# Nanobody design against an actinomycete thioesterase domain

The surface covered here belongs to a thioesterase domain-containing protein from Actinomycetes. It combines the strand at the start of the chain (M1 to P6) with a nearby helical stretch (V24 to L36). Most of it is greasy: M1, V2, A3, M5, V24, L25, L29, L32, A35 and L36. Polar S28 sits among these residues, and charged E40 and R102 lie in loops toward the edge.

The binder is a nanobody, numbered sequentially along the chain. In the starting model, F57 and Y59 in CDR2 cover the greasy patch, while the backbones of Y58 and Y60 hydrogen-bond to the backbones of the target's T4 and V2. Framework residues F37 and F47 add hydrophobic contact, and E111 in CDR3 forms a salt bridge with the target's R102.

The structures and the changes in binding all come from a computer model that judges predicted interfaces; nothing here is measured. Each trial modifies the best design so far, called the baseline, and a variant replaces it only when predicted to bind better.

Target sequence: MVATMPVSGNTQLQHMLHGGASAVLAESLGSLGAALHAGEGRIAVGVDINATHHLPVRSGTVTGVATALHLGGTTASYEVVITDEAGRRVCTARITCAIHGRRKRG

Starting binder sequence: QVQLQESGGGLVQAGGSLRLSCAASGGTEKNDFEGWFRQAPGKEREFVAASNTPIIFYYYADSVRGRFTISRDNAKNTVYLEMNSLKPEDTAVYYCAAEDSKKGGSMPPGEYGFWGQGTQVTVSS

The two are predicted to dock like this:
């Protein structure tokens, strides 16, 4: 699973990519992966995220790559690595999601 | 209530390009997650591409990375999927989907999402 995010529009006052935006990208990508693994009729809910921000980014696009660490019936975990356009590691994250079955919940 | 209408499908030769559109109407708020899924005959529906707001992320399945591009026109409330370098394996019904952030739930569309009726894309060899 791969995602990209433009730095433009996701910066703070110092014109650098907001550290929170990187964490949201990582959580979003990992949660998407978990939801797709869970399939229709089940829900994936994020329960834990750890993110380390290594490098600032001022412009261009960052790319996140999610790699499955565990794909279970009740949990899924992903590592997300975010890189800049030069391929430098900007953020490393791990996302764990809980998977719930659904039986006529509404 | 949100209504989604896909357009732009059709028949194209391998290596060709198509642009799909998904026009959204009937909602009073922007959707946090809008994107594309596809379903080939005899297969489960699979994720293709998506974007979200207000922090704009562009997500792609590995199978379409580098070939497909998702974009938005917020003034027209429309999401686009630019499909390049098409392969016979891309043949499917393509569905637009959206999720309203105020309903909560999972990131991708699911029981809380809205779906269009689909548009056929056929890639001949």
């Amino acid at each position: 699973m791969v995602a990209t995010m433009p730095v433009s529009g996701n910066t703070q006052l110092q014109h650098m990519l907001h550290g929170g935006a990187s964490a949201v990208l990582a959580e979003s990508l990992g949660s998407l992966g978990a939801a797709l693994h869970a399939g229709e009729g089940r829900i994936a809910v994020g329960v834990d995220i750890n993110a380390t921000h290594h490098l600032p980014v001022r412009s261009g696009t960052v790319t996140g790559v999610a790699t499955a660490l565990h794909l279970g019936g009740t949990t899924a975990s992903y590592e997300v690595v975010i890189t800049d356009e030069a391929g430098r590691r900007v953020c490393t994250a791990r996302i764990t999601c809980a998977i719930h079955g659904r039986r006529k919940r509404g | 209530q949100v209504q989604l209408q896909e357009s732009g499908g059709g028949l194209v030769q391998a290596g060709g390009s198509l642009r799909l559109s998904c026009a959204a109407s009937g909602g009073t708020e922007k959707n946090d997650f809008e994107g594309w899924f596809r379903q080939a005959p005899g297969k489960e529906r699979e994720f293709v591409a998506a974007s979200n707001t207000p922090i704009i992320f562009y997500y792609y399945a590995d199978s379409v990375r580098g070939r497909f591009t998702i974009s938005r026109d917020n003034a027209k409330n429309t999401v686009y999927l630019e499909m390049n370098s098409l392969k016979p394996e891309d043949t499917a019904v393509y569905y637009c989907a959206a999720e309203d952030s105020k309903k909560g739930g999972s990131m991708p569309p699911g029981e809380y999402g809205f779906w269009g009726q689909g548009t056929q894309v056929t890639v001949s060899s």

## Trial 1: F57I

F57 sits in CDR2, where its aromatic ring packs against the target's M5, V24, L25 and S28. The substitution puts a smaller, branched aliphatic side chain there.

In the F57I variant, predicted recognition of the target is greatly improved over the baseline, so I57 is carried forward. I57 keeps its contact with M5 and L25, while neighboring I55 now packs on V24. A likely reason is that this greasy patch accepts a compact hydrophobic side chain more easily than a bulky ring.

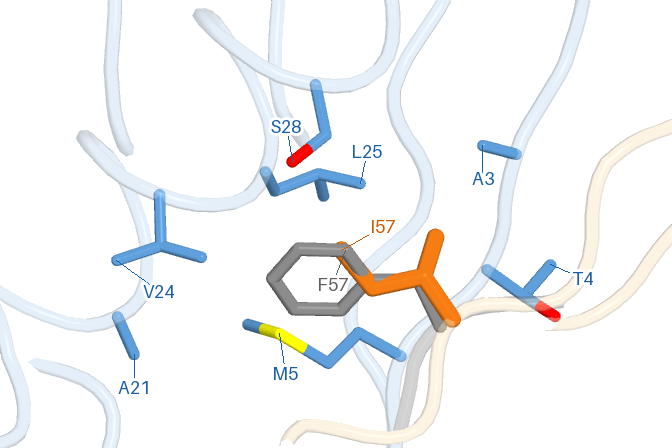
Close-up of F57I with target residues M5, V24, L25 and S28 among those drawn; the old side chain is gray, the new one orange and the target's residues blue. Each close-up shows one of several predicted models, with close polar atoms joined by dashes; the text goes by what most predictions agree on, which may be fewer bonds.

## Trial 2: I56N

I56, next door in CDR2, only grazes the target's M5 and P6. The substitution trades a hydrophobic side chain for a polar one of similar size.

On this prediction, I56N would make binding stronger, and N56 joins the baseline. N56 packs on P6, and the binder's Y59 gains a hydrogen bond to S28. Two contacts disappear: I55 with V24, and P108 with A35. Since I56 had little hydrophobic contact to lose, a polar residue may simply cost less here, with the new hydrogen bond as a possible bonus.

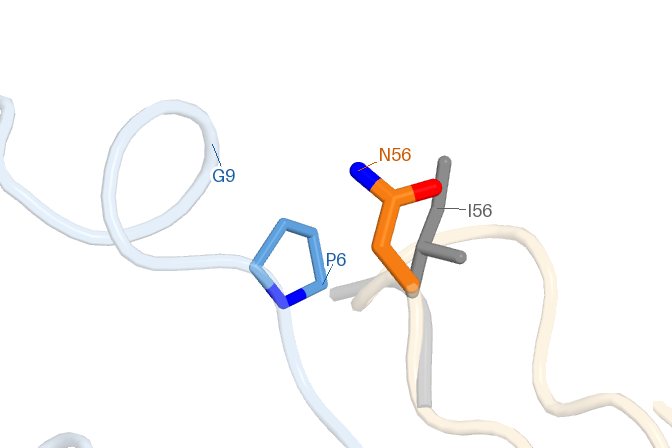
Close-up of I56N beside target residues P6 and G9.

## Trial 3: G110A and E111D

Both substitutions are in CDR3. G110 has no lasting contact with the target, and in this baseline E111 only brushes R42 and I43. Alanine adds a methyl group at 110; aspartate keeps the negative charge at 111 on a shorter side chain.

G110A with E111D has almost no predicted effect on binding, and the baseline stays. A110 lightly touches A35, and D111 lightly touches E40 and G41. Weak contacts have been exchanged for other weak contacts, which probably explains the small change.

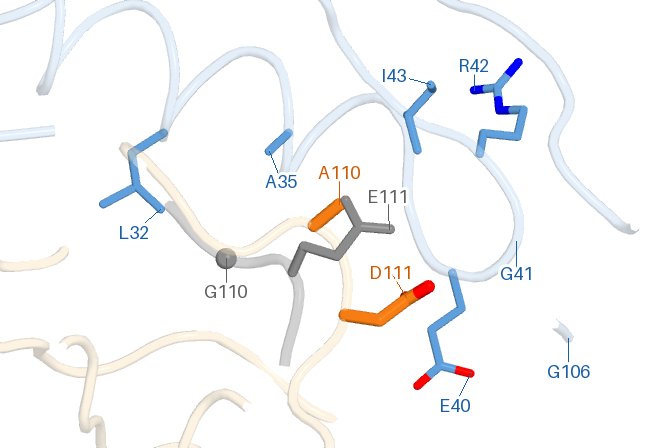
Close-up of G110A and E111D, with target residues A35, E40, G41, R42 and I43 among those drawn.

## Trial 4: Y59R

Y59 is a central CDR2 contact. Its ring packs on the target's A3, S28, L29 and L32, and it also hydrogen-bonds to S28. The substitution introduces a long, positively charged side chain.

In our computational screen, Y59R is predicted to weaken binding severely, and Y59 stays in the baseline. The model no longer settles on a reliable placement, so no new contacts can be read. The likely problem is a positive charge placed against a largely hydrophobic patch.

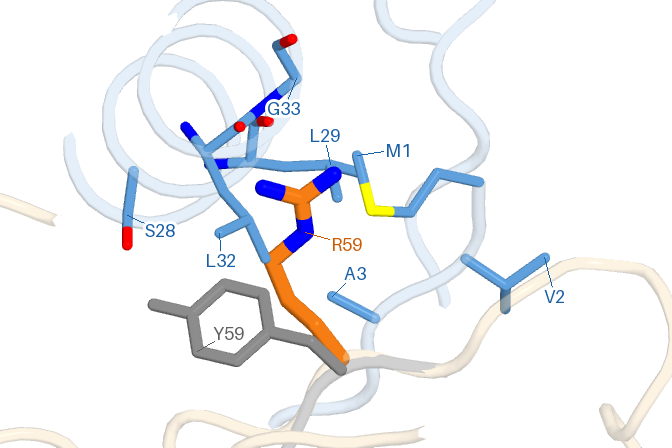
Close-up of Y59R, laid onto the earlier design's pose, near target residues A3, S28, L29 and L32.

## Trial 5: Y59D

The same tyrosine, with the same contacts to A3, S28, L29 and L32, is now replaced by a short, negatively charged residue.

Taken on its own, Y59D appears to disfavor binding strongly in the model, and the baseline is unchanged. Again there is no dependable pose to interpret. Aspartate loses the aromatic surface and brings a charge, so with either sign of charge position 59 is predicted to fail.

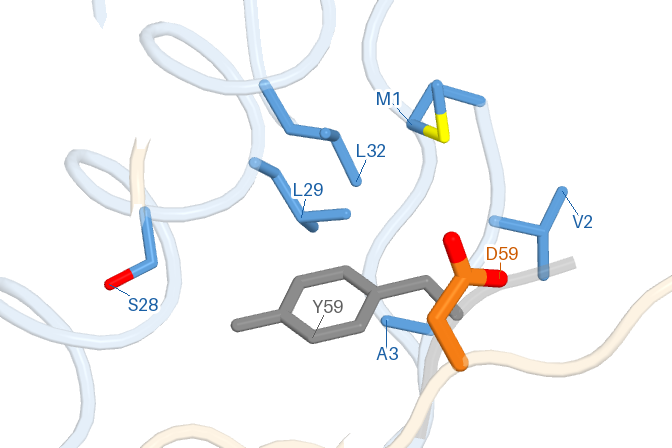
Close-up of Y59D near target residues A3, S28, L29 and L32.

## Trial 6: N56D, P108L and E111I

N56 packs on the target's P6. In CDR3, P108 lightly touches A44 and E111 brushes R42 and I43. The substitutions add a negative charge at 56 and larger or greasier side chains at 108 and 111.

Swap in N56D, P108L and E111I and the binder ends up, by prediction, binding much like the baseline, which stays. D56 still packs on P6. L108 makes light contact with A35, I43 and A44, I111 holds nothing steadily, and the binder's Y112 now packs on E40. The original CDR3 contacts were slight, so there was probably little to lose.

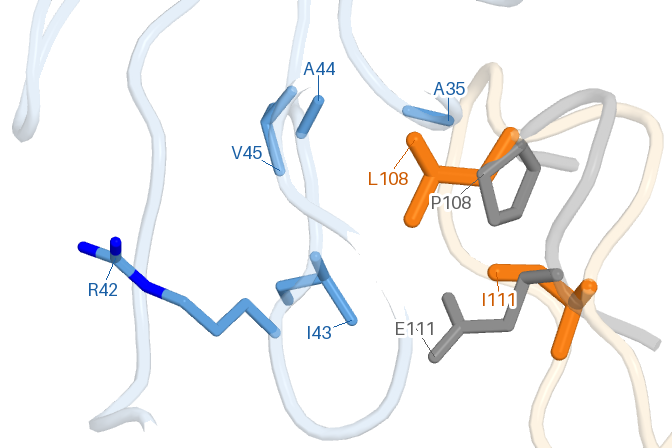
Close-up of P108L and E111I, with target residues A35, R42, I43 and A44 among those drawn.

## Trial 7: Y58L, P109I and E111N

Y58 pairs with the target's T4, backbone to backbone. P109 lightly touches A35, and E111 brushes R42 and I43. The substitutions remove an aromatic ring, a proline and a negative charge.

In the Y58L, P109I and E111N variant, predicted recognition of the target is about equal to that of the baseline, which is kept. L58 retains the hydrogen bond to T4, I109 still grazes A35, and N111 has no lasting contact. A bond made by the backbone can survive a change of side chain, which fits this result.

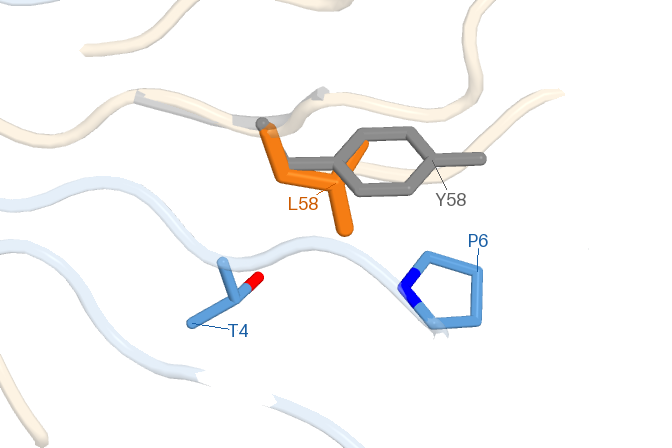
Close-up of Y58L beside target residues T4 and P6.

## Trial 8: I57Y, Y58L and Y59L

Three adjacent CDR2 residues change. I57 packs on the target's M5, V24 and L25; Y58 pairs with T4 through its backbone; Y59 packs on A3, S28, L29 and L32 and hydrogen-bonds to S28.

On this prediction, I57Y, Y58L and Y59L together would make binding far weaker, so the baseline stays. The model gives no trustworthy pose. Y58L has already appeared in a variant that held level, so the trouble more likely lies at 57, 59 or both, but this trial cannot separate them.

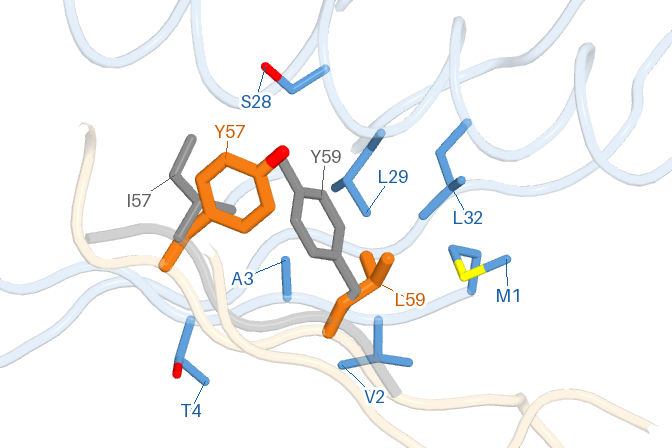
Close-up of I57Y and Y59L, with target residues A3, T4, S28, L29 and L32 among those drawn.

## Trial 9: Y58L, P109L and G110F

Y58 again contributes its backbone bond to the target's T4, P109 lightly touches A35, and G110 has no steady contact. Leucine replaces the first two, and a large aromatic ring appears at 110.

Y58L, P109L and G110F have little or no predicted effect on binding, and the baseline stays. L58 keeps the T4 bond and L109 packs on A35 and L36, but F110 finds no steady partner. The contacts do not explain why the added packing brings no gain.

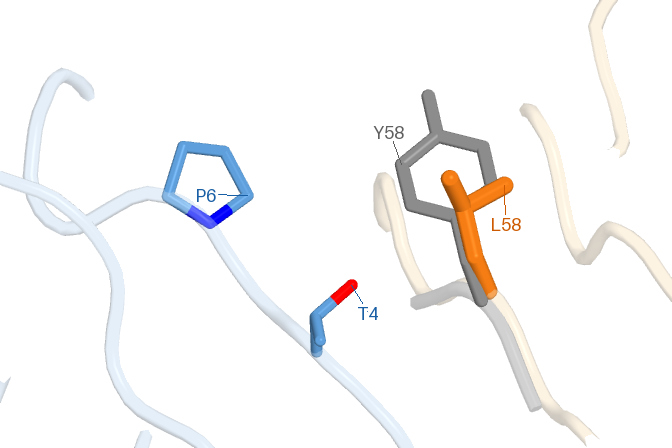
Close-up of Y58L beside target residues T4 and P6.

## Trial 10: F33W, I55L and I57G

F33 in CDR1 lightly touches the target's L32, and I55 grazes M5 and V24. I57 packs on M5, V24 and L25. The substitutions enlarge the ring at 33, reshape the aliphatic side chain at 55 and remove the side chain at 57.

In our computational screen, F33W, I55L and I57G together are predicted to weaken binding, and the baseline stays. The pose shifts: W33 packs on S28, while L55 packs on M5, V24 and L25, and its backbone hydrogen-bonds to N10. Y59 gains L25 and P108 gains A35, but G57 merely grazes T4 and M5. The hydrophobic side chain missing at 57 may outweigh these gains, though the trial does not isolate it.

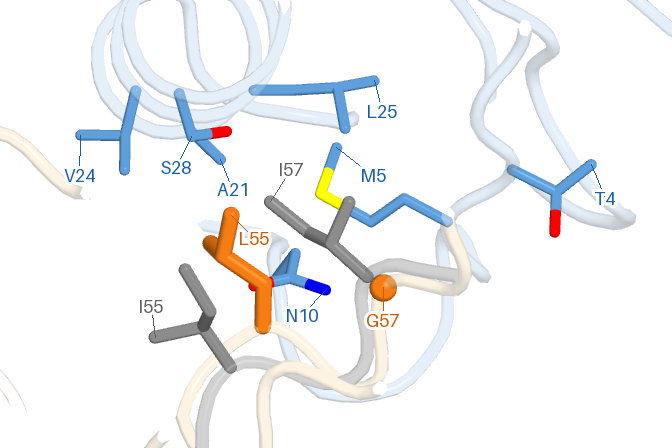
Close-up of I55L and I57G, with target residues M5, N10, V24 and L25 among those drawn.

## Trial 11: I57R, Y59R and P109W

I57 packs on the target's M5, V24 and L25; Y59 packs on A3, S28, L29 and L32 and hydrogen-bonds to S28; P109 only touches A35. Two positive charges enter CDR2, and a large aromatic enters CDR3.

Taken together, I57R, Y59R and P109W appear to disfavor binding strongly in the model, and the baseline stays. No reliable pose emerges. Y59R alone already gave a large predicted loss, so it could account for this one; the other two remain unjudged.

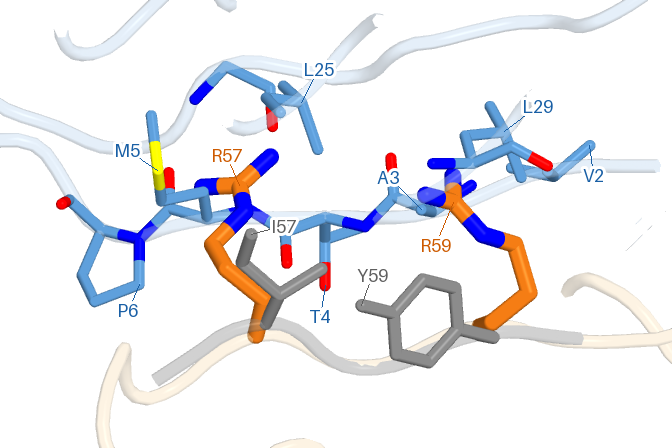
Close-up of I57R and Y59R, laid onto the earlier design's pose, with target residues A3, M5, L25 and L29 among those drawn.

## Trial 12: N56Q, I57W and Y58S

N56 packs on the target's P6, I57 on M5, V24 and L25, and Y58 pairs with T4 through its backbone. The substitutions lengthen the amide at 56, put a very large ring at 57 and leave a small polar side chain at 58.

Swap in N56Q, I57W and Y58S and the binder ends up a far weaker binder by prediction, so the baseline stays. The interface is not confidently placed. Tryptophan's bulk at 57 is a plausible cause, but the three changes cannot be told apart.

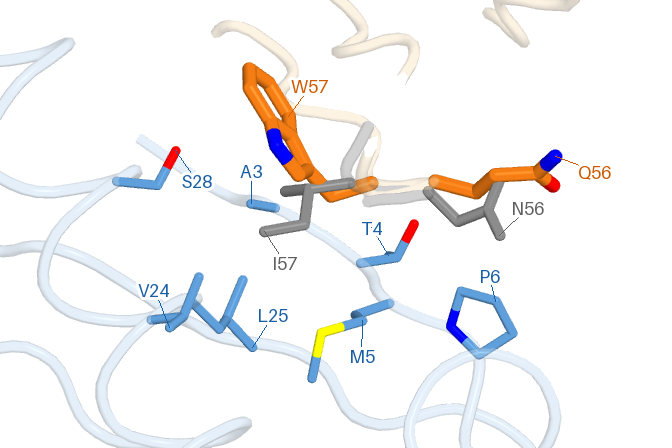
Close-up of N56Q and I57W, laid onto the earlier design's pose, with target residues M5, P6, V24 and L25 among those drawn.

## Trial 13: Y58L and G110Y

Y58 pairs with the target's T4 through its backbone, and G110 has no steady contact. Leucine replaces the tyrosine, while position 110 gains a ring with a hydroxyl group.

In the Y58L and G110Y variant, predicted recognition of the target is improved over the baseline, and both substitutions are carried forward. L58 keeps the T4 bond, and Y110 packs on G39 and E40. Y58L sat in two earlier variants that held level, so the new tyrosine contact is the likelier source of the gain, though neither change is tested alone.

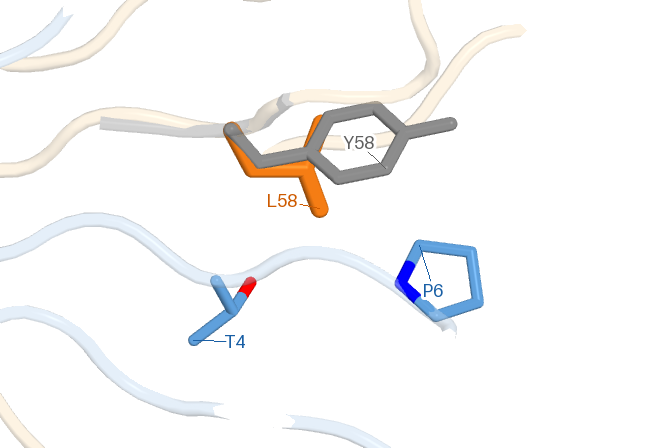
Close-up of Y58L beside target residues T4 and P6.

## Trial 14: I55L and E111N

I55 grazes the target's M5, V24 and S28. In the new baseline, E111 packs on R102 and forms a salt bridge with it. Asparagine would remove that negative charge.

On this prediction, I55L with E111N would make binding weaker, and the baseline stays. L55 packs on V24, but N111 has no lasting contact. Losing the salt bridge is the likely cost, although the paired change leaves some doubt.

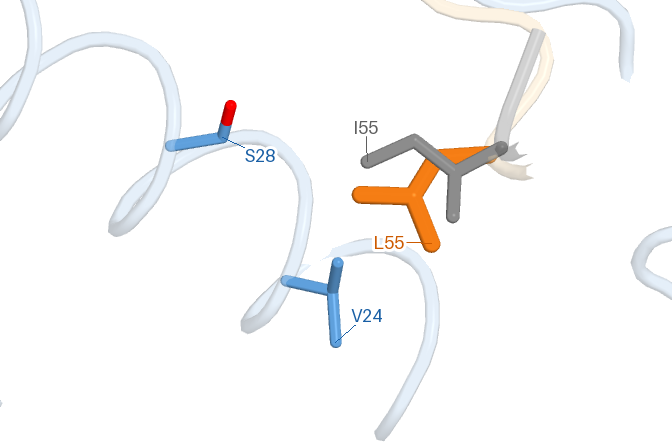
Close-up of I55L beside target residues V24 and S28.

## Trial 15: I55L, M107E and Y112F

I55 still grazes M5, V24 and S28 on the target. In CDR3, M107 packs on L32, while Y112 has no steady contact. The substitutions bring back L55, put a negative charge at 107 and remove a hydroxyl at 112.

I55L, M107E and Y112F together improve predicted binding, and all three join the baseline. The pose shifts. L55 packs on V24, E107 has no steady contact and F112 grazes L32. Y110 leaves G39 and E40 to pack on S28 and hydrogen-bond to it, and P108 packs on E27. The rearranged CDR3 may explain the gain, but no single substitution can be credited.

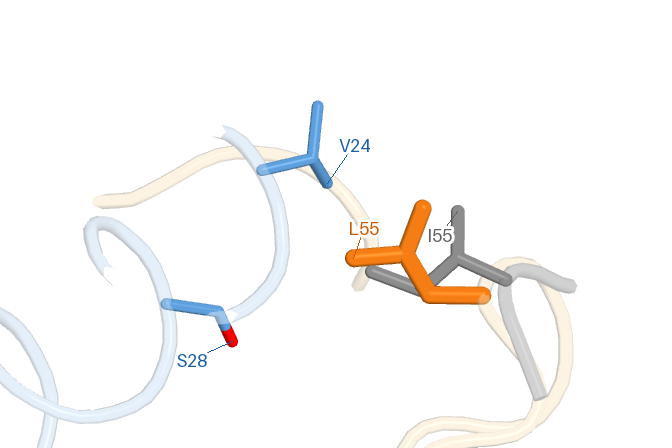
Close-up of I55L beside target residues V24 and S28.

## Trial 16: G104S, P108L and E111N

G104 has no steady contact. P108 packs on the target's E27 and S31, and E111 forms the salt bridge with R102.

In our computational screen, G104S, P108L and E111N together are predicted to weaken binding, and the baseline stays. S104 remains without a steady contact, L108 moves to I43, and N111 only grazes R42, I43 and R102. Y110 gains a hydrogen bond to the backbone of S28. Loss of the charge pairing with R102 is again a reasonable suspect, but not an isolated one.

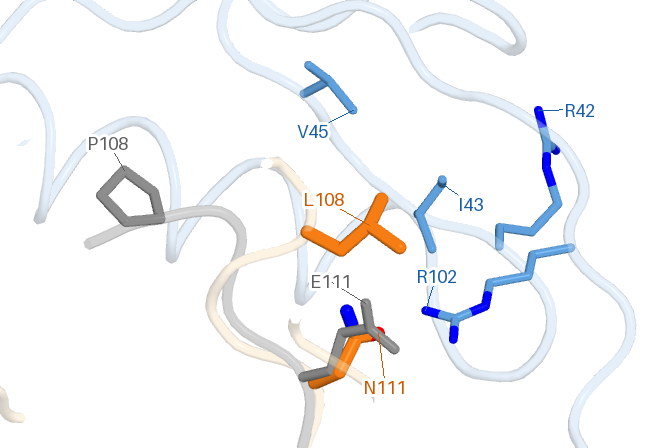
Close-up of P108L and E111N, with the old binder laid onto the new pose, near target residues R42, I43, V45 and R102.

## Trial 17: Y59F and Y110L

Y59 packs on the target's A3, S28, L29 and L32, and Y110 on S28, S31 and L32. Both hydrogen-bond to S28. Each substitution removes a hydroxyl, and Y110L removes the ring as well.

Taken together, Y59F and Y110L appear to disfavor binding in the model, and the baseline stays. F59 keeps all of its packing but not its hydrogen bond. L110 packs on L32 and A35, and P108 loses E27. The lost hydrogen bonds to S28 probably matter, though the share of each position is unknown.

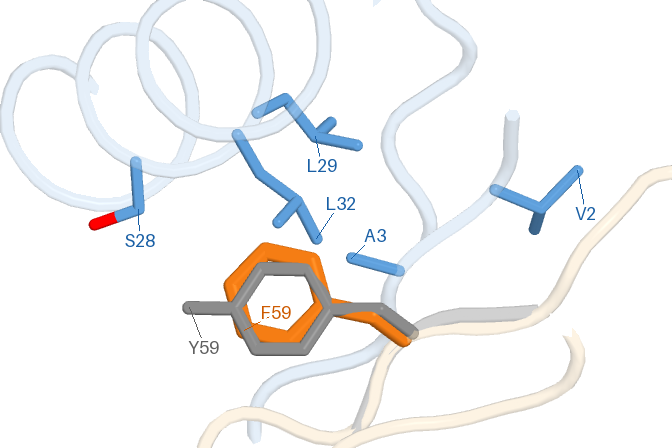
Close-up of Y59F, with target residues A3, S28, L29 and L32 among those drawn.

## Trial 18: P109I and E111N

P109 packs on the target's I43, and E111 holds its salt bridge with R102.

Swap in P109I and E111N and the binder ends up a weaker binder by prediction, so the baseline stays. I109 only brushes S31 and A44, and N111 has no steady contact. P108 loses S31, while Y110 gains a hydrogen bond to the backbone of S28. The missing negative charge near R102 fits the loss, as does the weaker contact at 109.

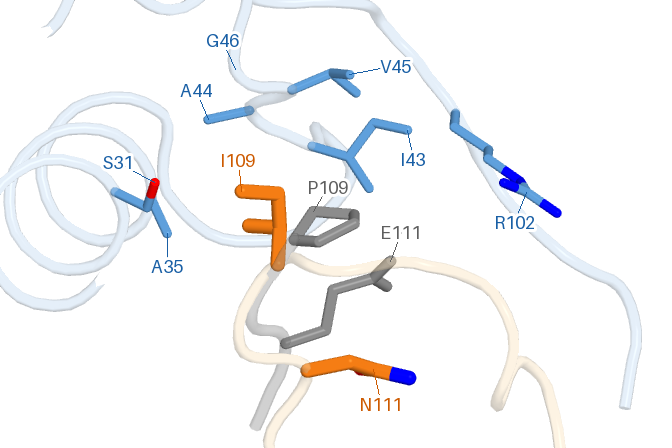
Close-up of P109I and E111N, with target residues S31, I43, A44 and R102 among those drawn.

## The best design

The variant from trial 15 remains the best. It carries I55L, I56N, F57I, Y58L, M107E, G110Y and Y112F, and is predicted to bind far better than the start.

Final binder sequence: QVQLQESGGGLVQAGGSLRLSCAASGGTEKNDFEGWFRQAPGKEREFVAASNTPLNILYYADSVRGRFTISRDNAKNTVYLEMNSLKPEDTAVYYCAAEDSKKGGSEPPYEFGFWGQGTQVTVSS

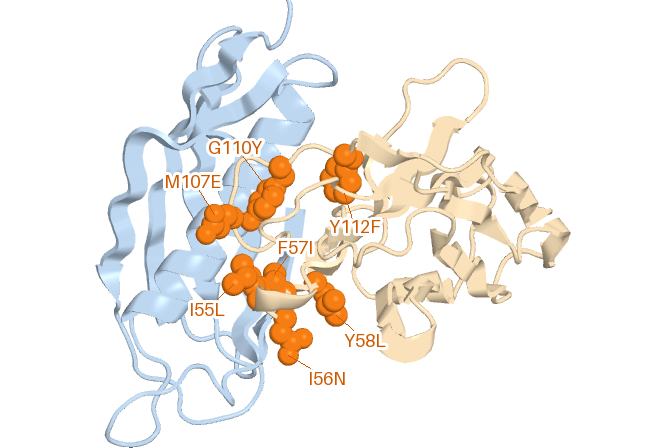
The whole final complex, with the target in pale blue, the binder in pale orange and the side chains that differ from the start as orange spheres.

## What this target wants from a binder

The predictions favor a tyrosine at 59, where an aromatic ring covers A3, L29 and L32 and a hydroxyl can reach S28. Arginine and aspartate each fail there on their own, so charge is best avoided.

At 57, they favor a compact hydrophobic side chain against M5 and L25. Isoleucine beats phenylalanine directly; glycine, tyrosine, arginine and tryptophan appear only in losing combinations. Position 56 favors asparagine over isoleucine, beside P6.

Position 58 matters mainly for its backbone bond to T4, and leucine keeps it. Leucine at 55 reaches V24, but appears in both winning and losing combinations, so its own value is open.

In CDR3, tyrosine at 110 is favored for its contact with S28 and the neighboring helix. Glutamate at 111 is worth keeping where it can pair with R102: every variant that lost this salt bridge is predicted to be weaker, though always alongside another change. The benefit of E107 and F112 is unresolved.

The framework contacts from F37, F47, Y60, D62 and R65 persist in the final model but were never varied, so keeping them is the cautious choice.